Designing a nanobody against a GFA family protein

The target is a GFA family protein from Halieaceae: MDGIGGFATGHCACGDISYRMLSPPMIVHCCHCSWCQRETGSAFAVNALIERDRLEIDSSPVETTRRPSASGQGQTVHSCPRCRTVLWSHYNYAGIGAKIAFVRAGTLDDPGLAPPDVHIFTSTKQSWLPLPGNSLAYPE

The starting nanobody, numbered sequentially along its chain: EVQLVESGGGVVQPGGSLRLSCVASRILSSMIIMAWYRQTPGNQRDWLATITIGDVTYYADSVKGRFTVSRDNAKNTVYLQMNSLRPEDTALYYCRDDYLDYWGQGTLVTVSS

Backbone model:
């Protein structure tokens, strides 16, 4: 099967789980909220949002974990069961929340393909981290 | 600031059609994920249809085949084309920016003989 059509590919740290994004993301956001900082053990999380129908997972199974969210409706996180790399998440809204995947941009084979379009929750951004000039930034 | 303004509601006979419009204020809404909901008195708002910035559409089973969501980015507008309307479609119809979590004020649709 030749068909590496689409925008980009990615994989978990150990390589057991790989995926393809069939189109560019709808938007790439850099989330500075305290929850994302704790979850990643880093200063932020970068997520590339894509319709789930345009995200192909080449290797199964992934581990699915329910986590809290700022909305109170929770989120579902998909990770590699061996290396625990988080690959994507989604929110469990009544409408189509599960149909939008939040791909962890750092798992792309070339993460430079998904630079942030916007910074969110900058009210909890680490002060030692300056944003690039011209950044679109929202405190929440 | 983001404001969503719905229009196009009205009174129509069963079997008729209406087209609802939702105009988003340009300042903060890129219309990443836009949706239509409806509500009858005393009930929760029911999701009907969603359109993404990638032009992917999703529909609730109750309206699939009868309703069509579309968008016009030049006019910053999302539409809901409602065909084959039934009395049970009578409701207050809302536009929502699901990405930013903003609701419009609603537009009333009444389907009666």

All structures and outcomes here are computational predictions about the interface, not measurements.

Problem. True or false: compared with the starting design, G54H in the binder's CDR2 changes predicted binding very little.

Solution. False; predicted binding improves. Glycine offers only a backbone hydrogen bond to target R54. Histidine packs against target M26, E51 and R54, and hydrogen-bonds to E51, R54 and the P24 backbone. Its polar ring probably suits this mix of oily and charged neighbors. G54H is carried forward.

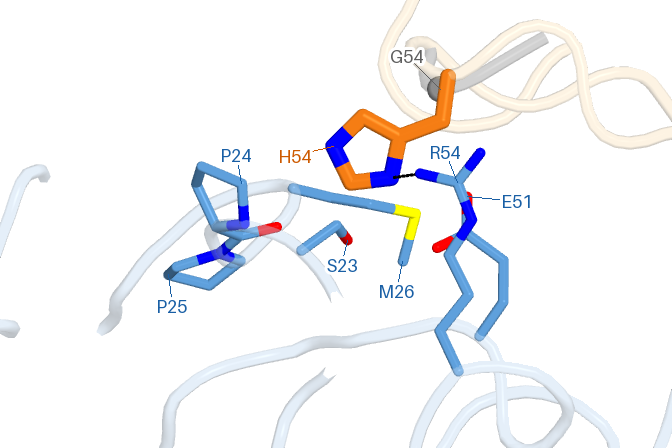
G54H near target P24, M26, E51 and R54, with the old side chain gray, the new one orange and target residues blue. Each close-up shows one of several predicted models, with close polar atoms joined by dashes; the text follows the consensus of the predictions, so the two can differ.

Problem. Is the variant with S29Y and S30R in CDR1 and L100G in CDR3 predicted to bind less well than the best design so far?

Solution. No; it is predicted to bind better. Binder R30 gains a hydrogen bond to the backbone of target M26, while positions 29 and 100 make no lasting contact before or after. The new bond may help, but no mutation is tested alone. All three are kept.

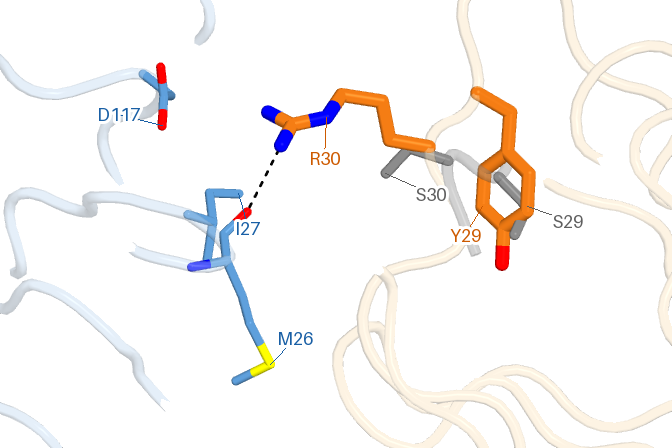
S30R and S29Y near target M26, I27 and D117.

Problem. Choose one label for the predicted effect of R26S in CDR1: beneficial, detrimental, or neutral.

Solution. Neutral. The arginine only grazes target Y138 and serine makes no lasting contact, so there seems little to lose. The best design so far stands.

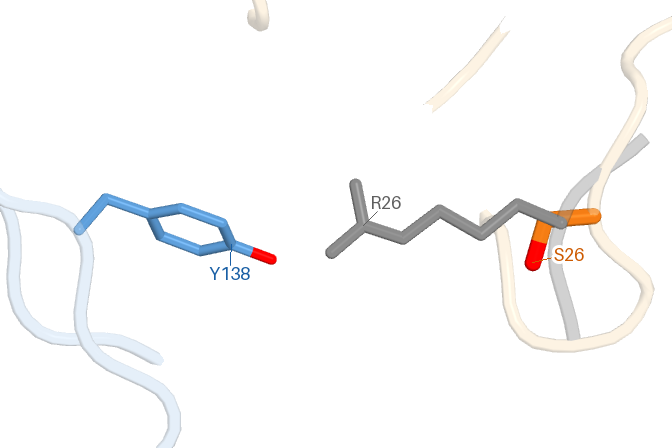
R26S near target Y138.

Problem. For predicted binding, is the variant with R30K and I33V in CDR1 and T52V in CDR2 an upgrade or a downgrade?

Solution. A large downgrade, and it is discarded. Lysine loses the bond to the target M26 backbone, and V33 gives up packing on target M26 and I100. V52, lacking threonine's hydroxyl, cannot hydrogen-bond to target E51. The binder shifts and its H54 loses contacts too, so even conservative swaps can be costly together.

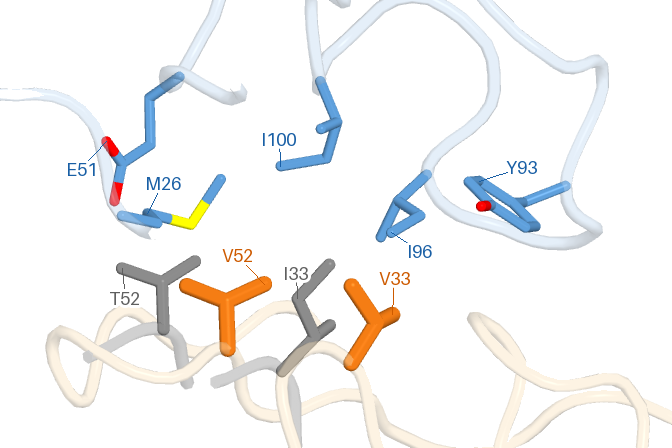
T52V and I33V near target M26, E51 and I100.

Problem. If R30S and I32L in CDR1 were combined with Y99E in CDR3, would the modelled binder lose grip?

Solution. Yes, its predicted grip would loosen sharply, so none is kept. Serine drops the bond to the target M26 backbone, while L32 still packs against target I27. Glutamate preserves tyrosine's hydrogen bond to target H29 but not its packing on target I27 and L49, a hydrophobic patch that probably suits a charge poorly.

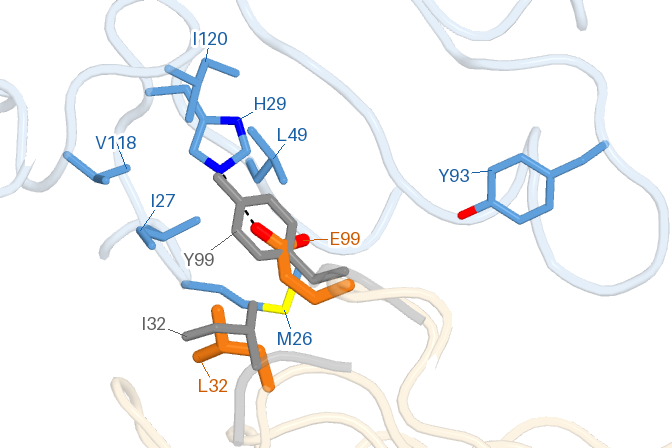
Y99E and I32L near target I27, H29 and L49.

Problem. True or false: against the best design so far, T50P and Y58R in CDR2 with Y99A change predicted binding very little.

Solution. False; predicted binding deteriorates greatly, and the variant is dropped. The binder adopts a different pose. Positions 50 and 58 leave target I96 for M26, and A99 touches target Y93 instead of I27, H29 and L49. R58 forms a salt bridge with target D117, which apparently cannot replace the original fit.

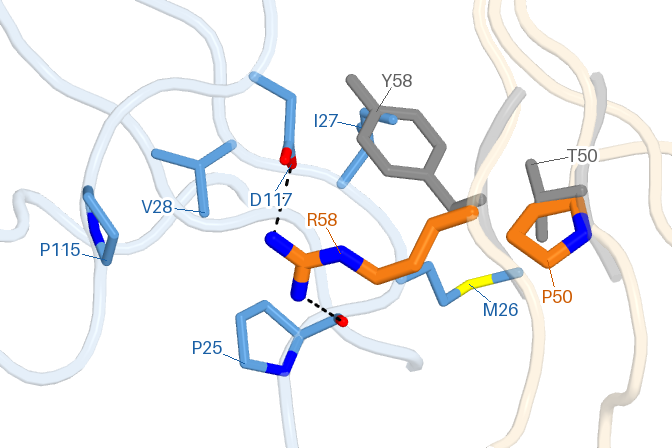
Y58R and T50P near target P25, M26, I27 and D117, with the old binder laid onto the new pose.

Problem. Is weaker binding predicted for V56P in CDR2 with D98N and Y99R in CDR3?

Solution. Yes, much weaker binding is predicted, so these are set aside. P56 still packs against target E51, and position 98 remains marginal. Arginine reaches target I27 but loses tyrosine's contacts with target L49 and H29, plausibly the main cost. Binder W47 also loses its packing on target I96.

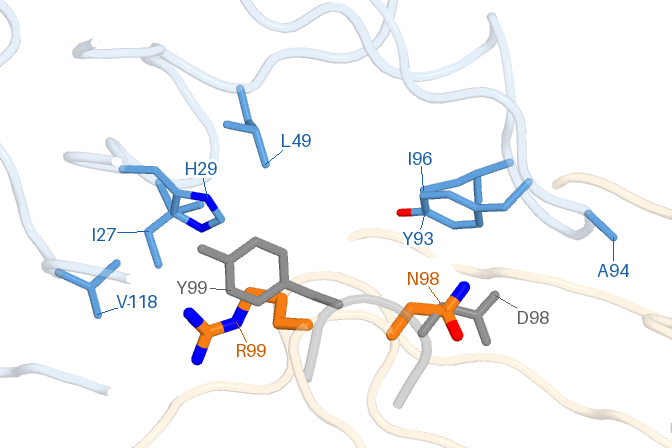
Y99R and D98N near target I27, H29, L49 and Y93.

Problem. Is the combination of T50I and I53F in CDR2 with Y99T predicted to be beneficial, detrimental, or neutral?

Solution. Strongly detrimental, and it is not kept. Position 50 moves from target I96 to G95, and F53 stays against target M26. T99 makes no lasting contact: although it has a hydroxyl, it is probably too short to stand in for tyrosine.

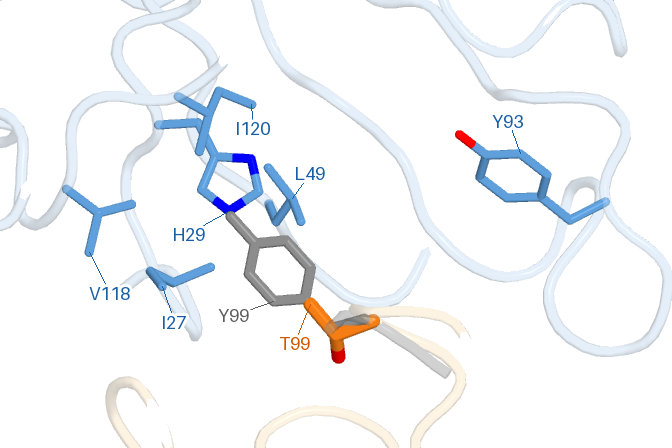
Y99T near target I27, H29 and L49.

Problem. For predicted binding, is the CDR2 variant I53L, H54F, V56Q an upgrade or a downgrade?

Solution. Neither; a sideways move that leaves the best design so far in place. L53 and Q56 keep the packing on target M26 and E51, respectively. Phenylalanine loses histidine's hydrogen bonds yet still lies against target M26 and R54, suggesting that ring packing supplies much of this position's value.

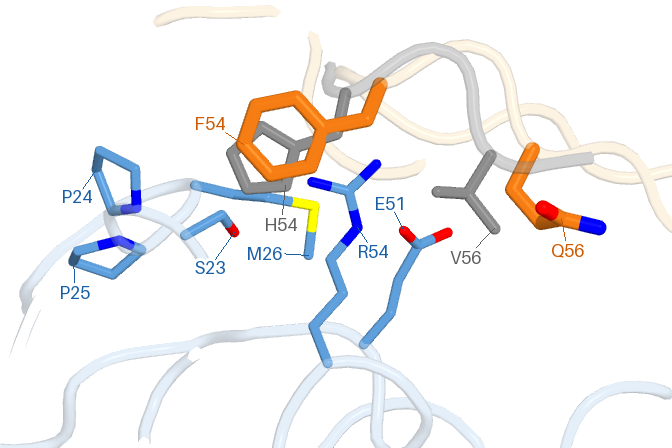
H54F and V56Q near target M26, E51 and R54.

Problem. If R30P, I53F and Y99W were made, one in each CDR, would the modelled binder lose grip?

Solution. Yes, it is predicted to fare far worse and is discarded. No reliable pose emerges, so the new contacts are unknown. Proline cannot donate arginine's hydrogen bond to target M26, and tryptophan may fit tyrosine's site poorly, but both explanations are conjecture.

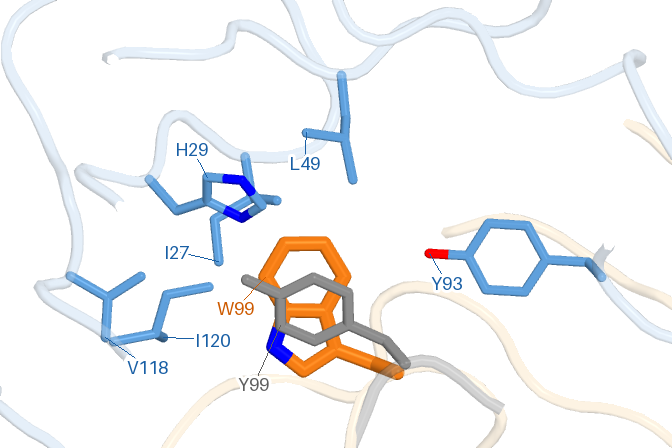
Y99W near target I27, H29 and L49, with the variant laid onto the earlier design's pose.

Problem. True or false: L28I in CDR1, I53S in CDR2 and G100L in CDR3 together change predicted binding very little.

Solution. True, so the best design so far stays. Binder positions 28 and 100 make no lasting contact either way. Serine only brushes target M26, where isoleucine packs, suggesting that this packing is dispensable.

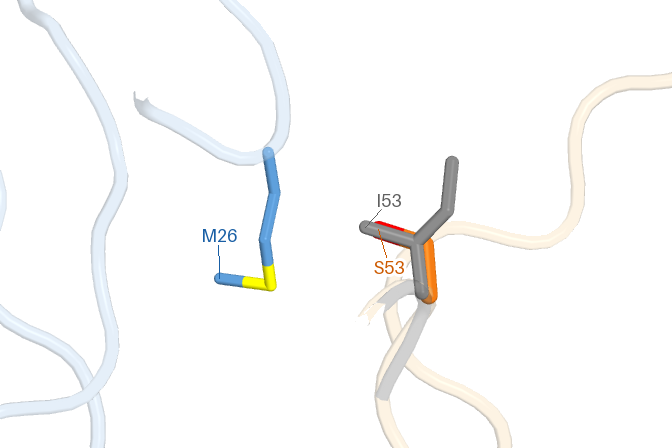
I53S near target M26.

Problem. Is the variant with L28I and I32P in CDR1 and G100L in CDR3 predicted to bind less well than the best design so far?

Solution. No; better binding is predicted, and all three are carried forward. Proline adds target M26 to isoleucine's contact with target I27. Previously idle positions now reach target Y138, with L100 packing against it and I28 grazing it. Since L28I and G100L bring no gain alongside I53S, proline may be helping by stiffening CDR1, though this variant also retains I53.

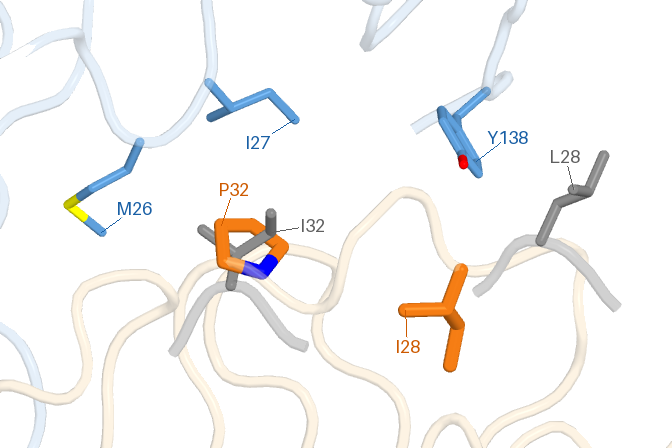
I32P and L28I near target M26, I27 and Y138.

Problem. Choose one label for the predicted effect of Y29G, H54Y and Y99L, one in each CDR: beneficial, detrimental, or neutral.

Solution. Detrimental by a wide margin, so none is kept. In the best design so far, binder Y29 now packs against target I27, D117, V118 and L136; glycine forfeits nearly all of this. Y54 keeps target P24 and M26 but loses E51 and R54. L99 loses target I27 and the hydrogen bond to H29. Any of these losses could contribute.

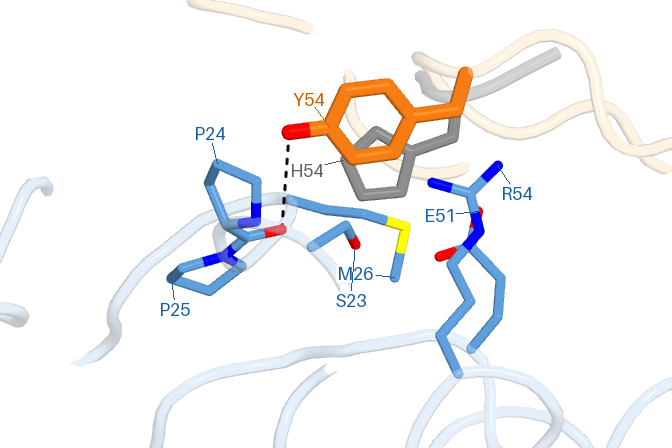
H54Y near target P24, M26, E51 and R54.

Problem. For predicted binding, is the variant I33V, Y58W, D98Y, spanning the three CDRs, an upgrade or a downgrade?

Solution. A downgrade, and it is dropped. The shorter V33 keeps target M26 but loses Y93 and I100. W58 trades target I96 for I100, and Y98 trades target Y93 for I96. Binder framework residues Y37 and W47 lose target A94, so the larger rings may unsettle the fit along this target loop.

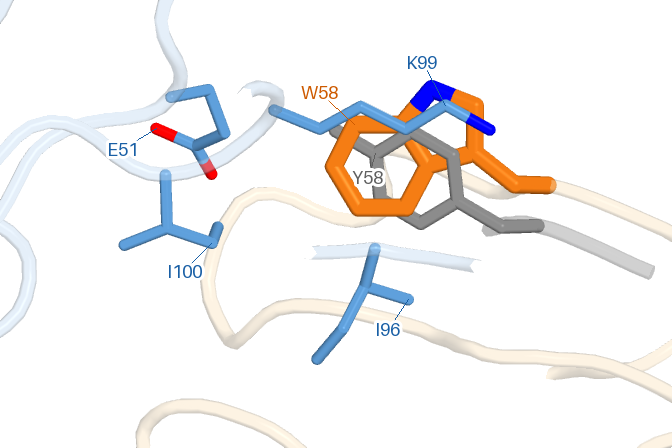
Y58W near target I96, K99 and I100.

Problem. If P32L in CDR1 were combined with Y99L and L100G in CDR3, would the modelled binder lose grip?

Solution. Yes, its predicted grip would loosen greatly, and the variant is discarded. L32 loses target M26, and G100 loses target Y138. L99 still packs against target H29 and L49, but misses target I27 and has no hydroxyl for the H29 bond. Hydrophobicity alone seems insufficient here.

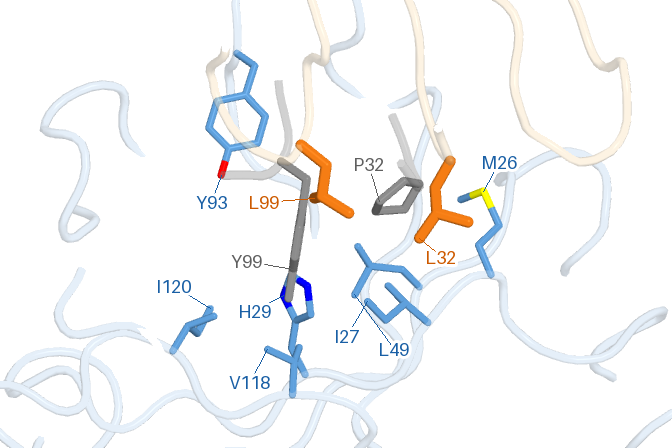
Y99L and P32L near target M26, I27, H29 and L49.

The best design overall carries L28I, S29Y, S30R, I32P and G54H, with L100 restored. It has a confidently modelled interface and is predicted to bind far better than the start: EVQLVESGGGVVQPGGSLRLSCVASRIIYRMPIMAWYRQTPGNQRDWLATITIHDVTYYADSVKGRFTVSRDNAKNTVYLQMNSLRPEDTALYYCRDDYLDYWGQGTLVTVSS

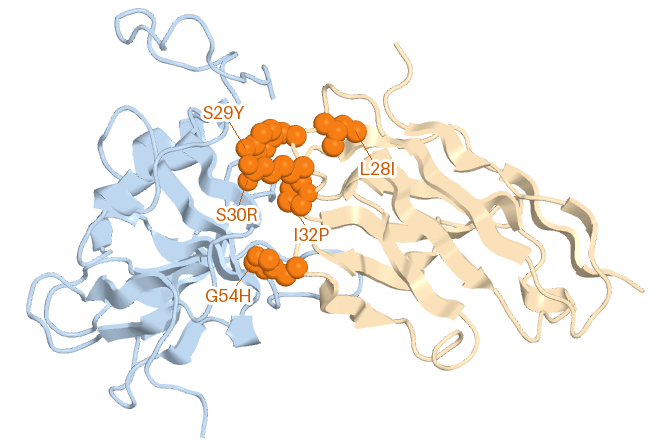
The final complex, with the target pale blue, the binder pale orange and side chains that differ from the start as orange spheres.

The predictions favor hydrophobic cover for the target strand bearing M26 and I27, supplied by binder Y29, P32 and I33. They favor tyrosine at binder 99, packing on target I27 and L49 while hydrogen-bonding to H29. Every variant replacing it fares far worse, although each carries other mutations too.

Near target E51 and R54, the predictions favor a ring at binder 54, with histidine giving the one isolated gain, and the hydroxyl of binder T52. Binder Y37, W47, T50, Y58 and D98 hold the target loop from Y93 to K99, while binder L100 meets target Y138.

Binder positions 26 and 53 appear tolerant. The predictions argue against shrinking binder Y29 or I33, enlarging positions 58 and 98 together, or replacing Y99. Binder R30 also seems worth keeping, although its hydrogen bond is not among the final contacts.